Q: The target is a GYD domain protein from Thiodiazotropha, or possibly one domain of it: MSMHITLVNFTDQGIRNVKESPDRYEAFKVLAEQMGLTVMGVYYTVGHYDMVVILEGSDEAATAALLKVGSLGNIRTETMRAYSVEGMRKLVENL
The starting binder is a nanobody, numbered sequentially along its chain: QVQLQESGGGLVQPGGSLRLSCAASGFTISPGMMGWFRQAPGKEREFVAASRWKGGITNYADSVKGRFTISTDNAKNTVYLQMNSLNSGDTAVYYCAASILFGDDLRPESLYDYWGQGTQVTVSS
Where do they meet?

A: On a largely helical face of the target. The binder's I29, I100, L101 and L111 cover a hydrophobic patch formed by the target's A27, V30, L31 and L72, while binder F102 lies against target E20, D23 and R24. Binder R52 and D113 form salt bridges with target E20 and K68, respectively, and binder Y114 hydrogen-bonds to target Q34. All structures and binding changes here are computed by a model, not measured.

Q: Taking the starting nanobody as the working design, what do L101Q and Y114S in CDR3 do?

A: They are expected to reduce affinity. L101 sits among the target's A27, L31, K68 and L72, mostly greasy company for a polar glutamine, and serine is probably too short to reach target Q34. The model cannot place this candidate reliably, so these reasons are inferences.

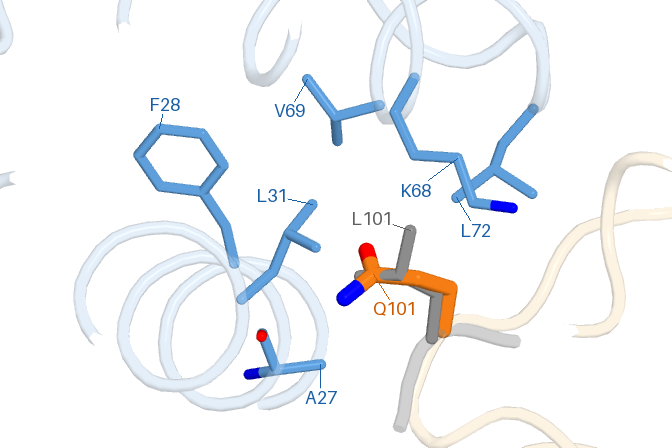
L101Q near target A27, L31, K68 and L72, with the old side chain gray, the new one orange and target residues blue. Each close-up shows one of several predicted models, with close polar atoms joined by dashes; the text counts only contacts that most of the models share.

Q: What about F102H with D104R, also in CDR3?

A: This candidate is expected to be a weaker binder. Histidine offers a smaller, more polar ring to the target's E20, D23 and R24, while arginine adds bulk where D104 only grazes target Q13 and N17. The new contacts are uncertain.

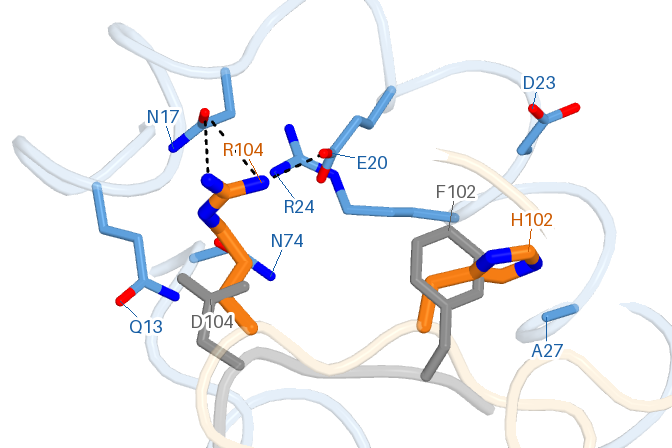
F102H and D104R with target Q13, N17, E20, D23 and R24.

Q: And D104S with Y114R?

A: The pair is expected to reduce affinity sharply, and no dependable complex emerges. D104 has little contact to lose, whereas Y114R swaps the partner of target Q34 for a flexible, charged chain. That may matter more, but the edits cannot be separated.

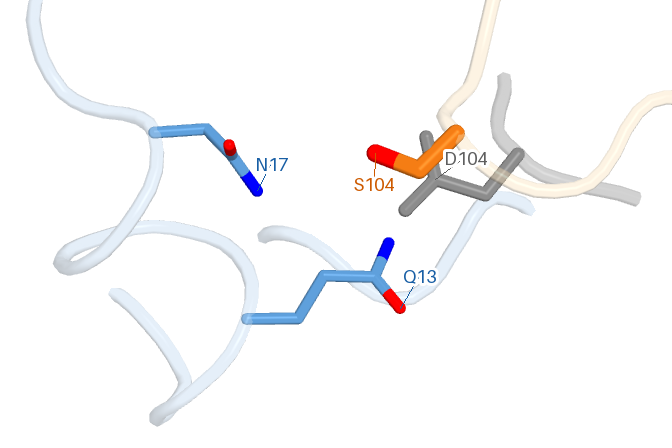
D104S beside target Q13 and N17.

Q: How does L101V with D113F fare?

A: It is expected to be a much weaker binder. Valine stays hydrophobic but has less reach into the target's patch, and phenylalanine cannot form a salt bridge with target K68. Either could explain why the model finds no convincing placement.

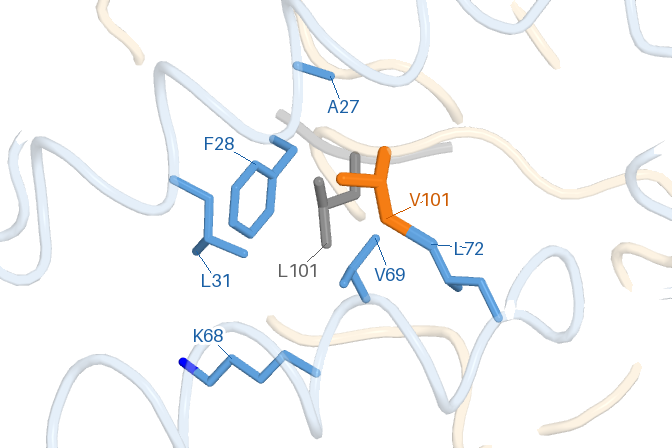
L101V among target A27, L31, K68 and L72.

Q: Suppose the CDR3 edits are L101Y and Y112W?

A: They are expected to reduce affinity greatly. Tyrosine may be too bulky for the space leucine fills, and tryptophan enlarges a residue that only brushes target K68. Without a trustworthy structure, crowding remains a guess.

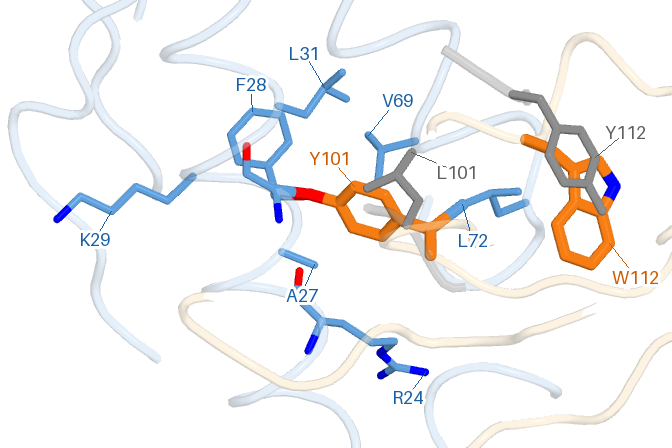
L101Y and Y112W with target A27, F28, L31 and L72.

Q: What about I29R in CDR1 and G55H in CDR2?

A: These are expected to enhance affinity, and both enter the working design. R29 gives up isoleucine's contact with target A27, keeps V30 and forms a salt bridge with E26. Where glycine had no steady contact, H55 rests against target E20 and hydrogen-bonds to D23. Binder K54 also pairs with target D23, and binder L101 reaches target V69. Basic and hydrogen-bonding side chains plausibly suit this acidic stretch.

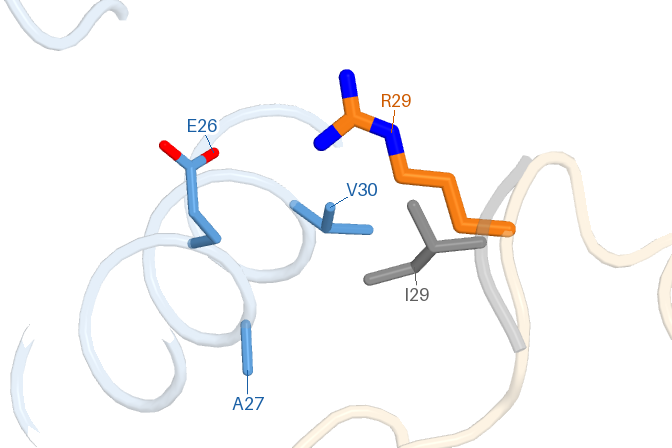
I29R beside target E26, A27 and V30.

Q: On that background, what do F102L and Y114W do?

A: They are expected to make a far weaker binder. F102 now spans the target's D23, R24 and A27, but leucine retains only D23, suggesting that the broad ring matters. W114 skims target Q34, as tyrosine does in this working design, and binder L101 loses target V69.

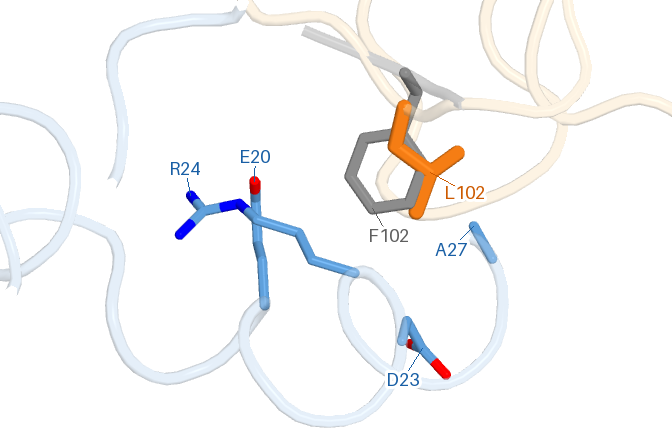
F102L with target E20, D23, R24 and A27.

Q: And R52S in CDR2 with G103D in CDR3?

A: This pair is expected to reduce affinity severely. Serine cannot replace the salt bridge to target E20, and aspartate puts a charge where glycine lightly touches the target's hydrophobic L72. Both are plausible costs, though the candidate's position is unresolved.

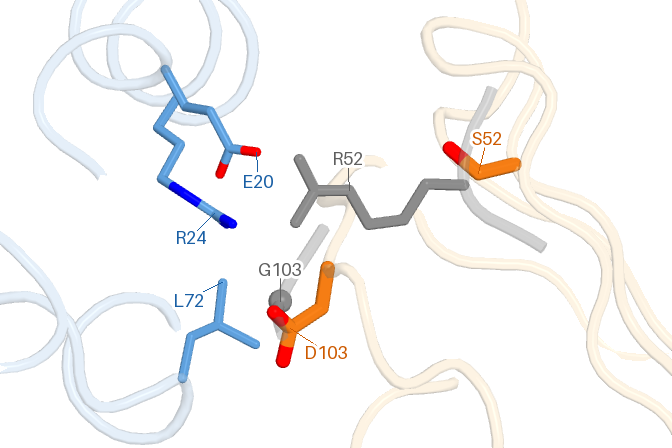
R52S and G103D with target E20, R24 and L72.

Q: What happens with F102W and D104N?

A: The candidate is expected to be a much weaker binder. W102 gains a hydrogen bond to target E20 but leaves A27. N104 removes a negative charge near target E20 and stays against Q13, but loses the bond to N17. Binder H55 loses its bond to target D23, and binder L101 slips off target V69, so the larger ring may be displacing its neighbors.

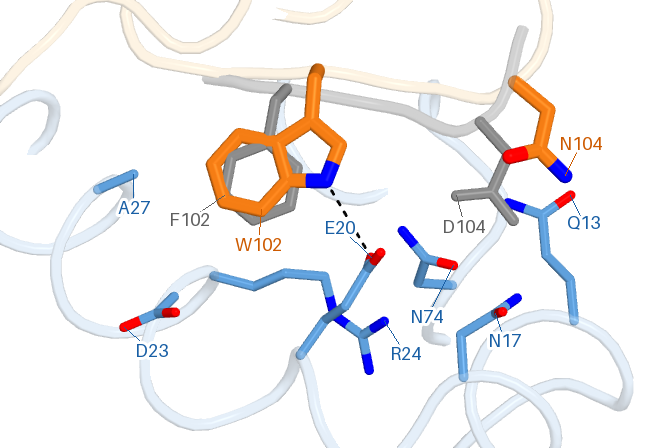
F102W and D104N with target Q13, N17, E20, D23 and R24.

Q: And F102M with D104S?

A: Together they are expected to reduce affinity. Methionine keeps the target's D23 and R24 but not A27, while serine hydrogen-bonds to target Q13 in place of N17. A flexible chain may fit less snugly than a flat ring.

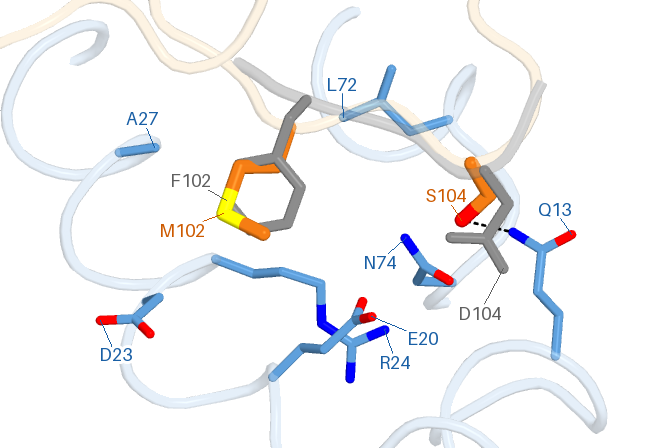
F102M and D104S with target Q13, D23, R24 and A27.

Q: What about the reversion R29I, with L111Y in CDR3?

A: This is expected to be a stronger binder, and it becomes the working design. Y111 preserves leucine's contact with target L72 and adds a hydrogen bond to the backbone of target S71, making use of both ring and hydroxyl. I29 stays on target V30, and binder I100 gains target A27. The salt bridge to target E26 disappears, so it seems dispensable.

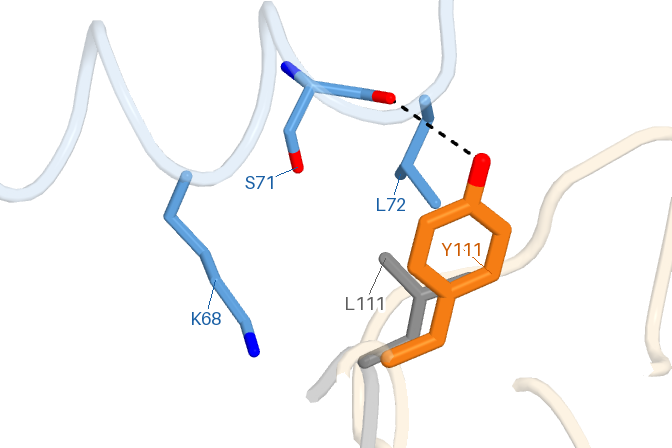
L111Y beside target K68, S71 and L72.

Q: How do F102L and G103D fare together?

A: They are expected to reduce affinity substantially, and the model settles on no clear arrangement. The ring against target D23 and R24 is gone, and a charge arrives beside target L72. Each edit has appeared in another unfavorable pair, so either may be responsible.

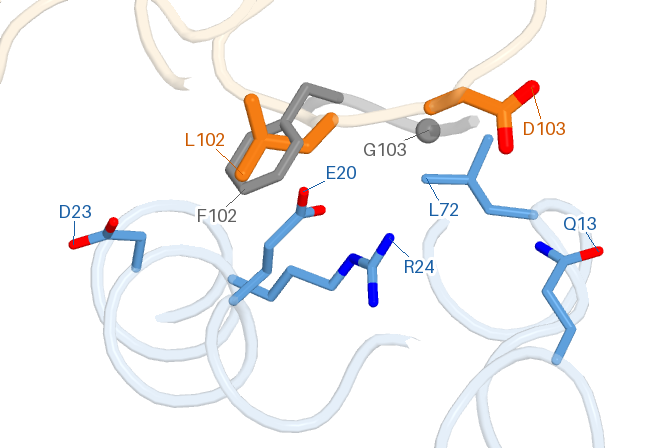
F102L and G103D with target D23, R24 and L72.

Q: What about S99A and D104N in CDR3?

A: They are expected to enhance affinity, and both join the working design. Neutral N104 hydrogen-bonds to target Q13 instead of N17 and presumably relieves repulsion from E20. Position 99 has no steady contact before or after, so any effect there is probably indirect. The gain comes despite looser contact with target V30 and A27, and suggests that F102W was the liability when paired with D104N.

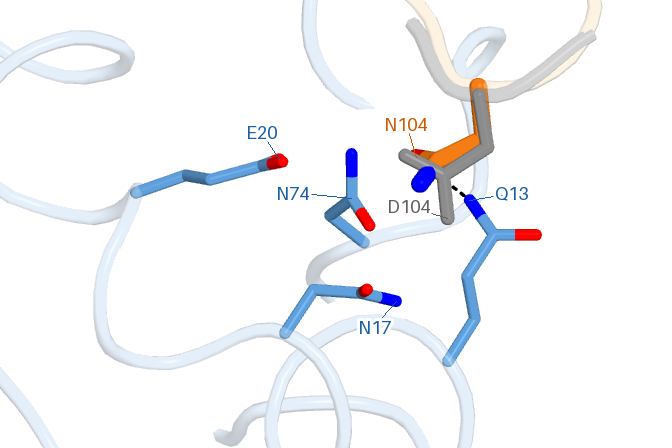
D104N with target Q13, N17, E20 and N74.

Q: And I100V with F102W, both in CDR3?

A: The result is expected to be a far weaker binder. Shorter V100 leaves the target's V30 and L31 and merely grazes A27. W102 again hydrogen-bonds to target E20, but binder N104 and Y114 lose their bonds to target Q13 and Q34. The new bond apparently cannot offset a poorer fit.

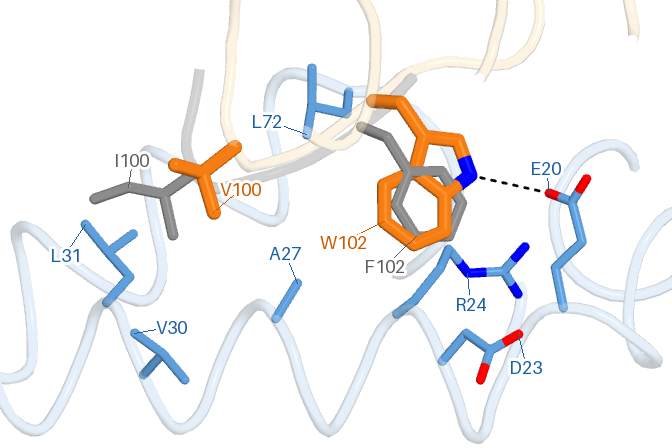
I100V and F102W with target E20, D23, R24, A27, V30 and L31.

Q: What do S30I in CDR1 and G103S in CDR3 do?

A: They are expected to reduce affinity. Position 30 makes no lasting contact either way, while S103 lies against target L72 and hydrogen-bonds to its backbone. Other contacts are gained too, so they do not explain the outcome. Possibly the loop needs glycine's backbone freedom.

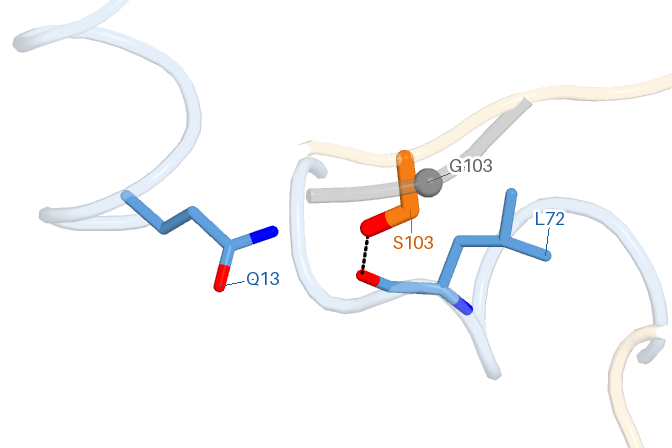
G103S near target Q13 and L72.

Q: And S30I paired with I29R?

A: Affinity is expected to stay about the same, so the working design stands. R29 leans more closely on target V30 than isoleucine does, but forms no salt bridge, and I30 stays out of contact. Binder W53 and K54 gain target D23, while binder Y111 loses its bond to target S71. S30I seems tolerable here, which casts suspicion on G103S in the previous candidate.

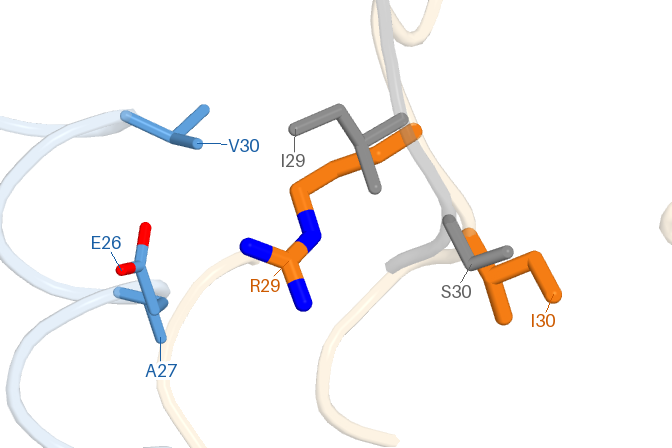
I29R and S30I with target E26, A27 and V30.

Q: What about T28R in CDR1 with Y111E?

A: This candidate is expected to be a much weaker binder. Glutamate loses the bond to target S71 and scarcely meets L72, a poor partner for a charge. R28 only brushes target E33 and Q34, where threonine had no steady contact. Binder K54, H55 and N104 also lose interactions, suggesting a wider disturbance.

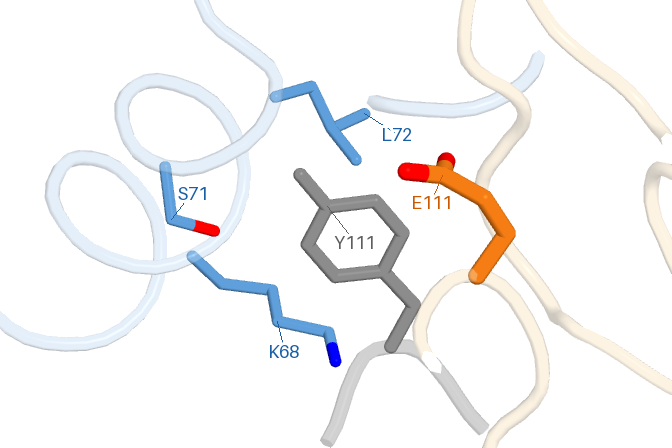
Y111E beside target K68, S71 and L72.

Q: How about F102Y and D113G?

A: They are expected to reduce affinity markedly. Glycine removes the salt bridge to target K68 and may loosen CDR3, while tyrosine needs room for a hydroxyl near target E20, D23 and R24. The predicted complex is too uncertain to tell which matters.

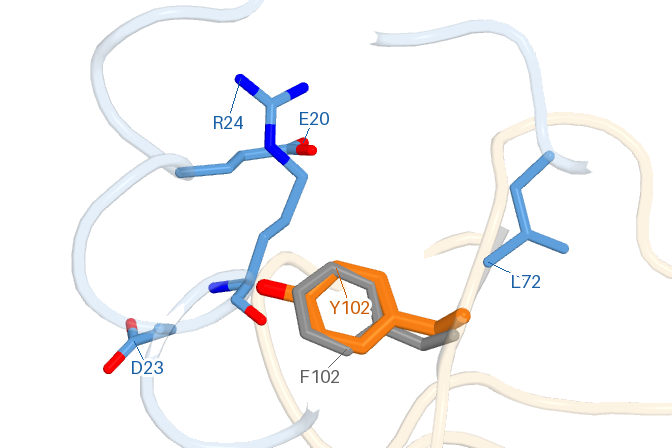
F102Y with target E20, D23, R24 and L72.

Q: And F102K with N104Y?

A: That is expected to be a far weaker binder, with no credible placement. Lysine might seem suited to the target's E20 and D23, but it sacrifices the ring and could repel target R24. Tyrosine replaces the small amide bonded to target Q13 with something much bulkier.

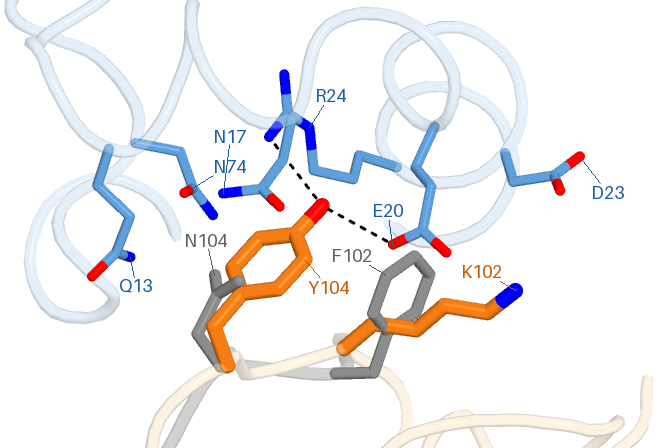
F102K and N104Y with target Q13, N17, E20, D23 and R24.

Q: Which design comes out best overall?

A: The working design with G55H, S99A, D104N and L111Y. It is expected to be a much stronger binder than the start, although its predicted interface carries only moderate confidence.

Its sequence is: QVQLQESGGGLVQPGGSLRLSCAASGFTISPGMMGWFRQAPGKEREFVAASRWKHGITNYADSVKGRFTISTDNAKNTVYLQMNSLNSGDTAVYYCAAAILFGNDLRPESYYDYWGQGTQVTVSS

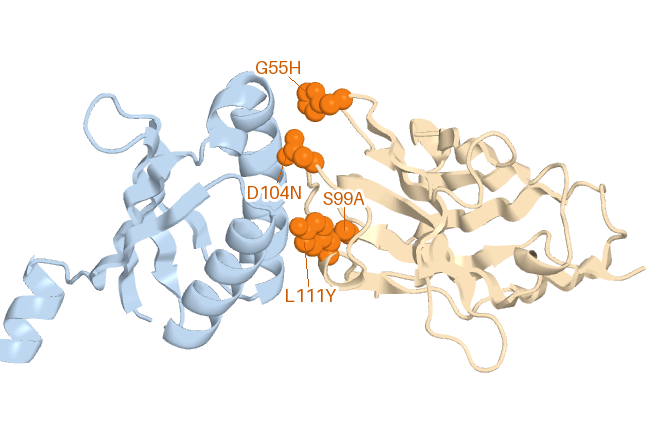
The final complex, target pale blue and binder pale orange, with side chains that differ from the start as orange spheres.

Q: What does this target want from a binder?

A: The predictions favor a close-fitting hydrophobic center: binder I100 on target V30 and L31, binder L101 among target A27, L31, K68, V69 and L72, and the ring of binder F102 against target E20, D23 and R24.

Around it, they favor complementary polar groups. The binder's R52, K54 and H55 meet the target's acidic E20 and D23, and binder D113 pairs with target K68. A small, neutral N104 suits target Q13, while the binder's tyrosines at 111 and 114 bond to the target's S71 backbone and Q34, respectively.

They disfavor resizing or replacing the binder's residues 100 to 102, giving up glycine at 103, putting negative charge beside target L72, and removing the salt bridges at binder 52 and 113. Because edits come in pairs, each preference is an inference, and added contacts alone do not guarantee better predicted affinity.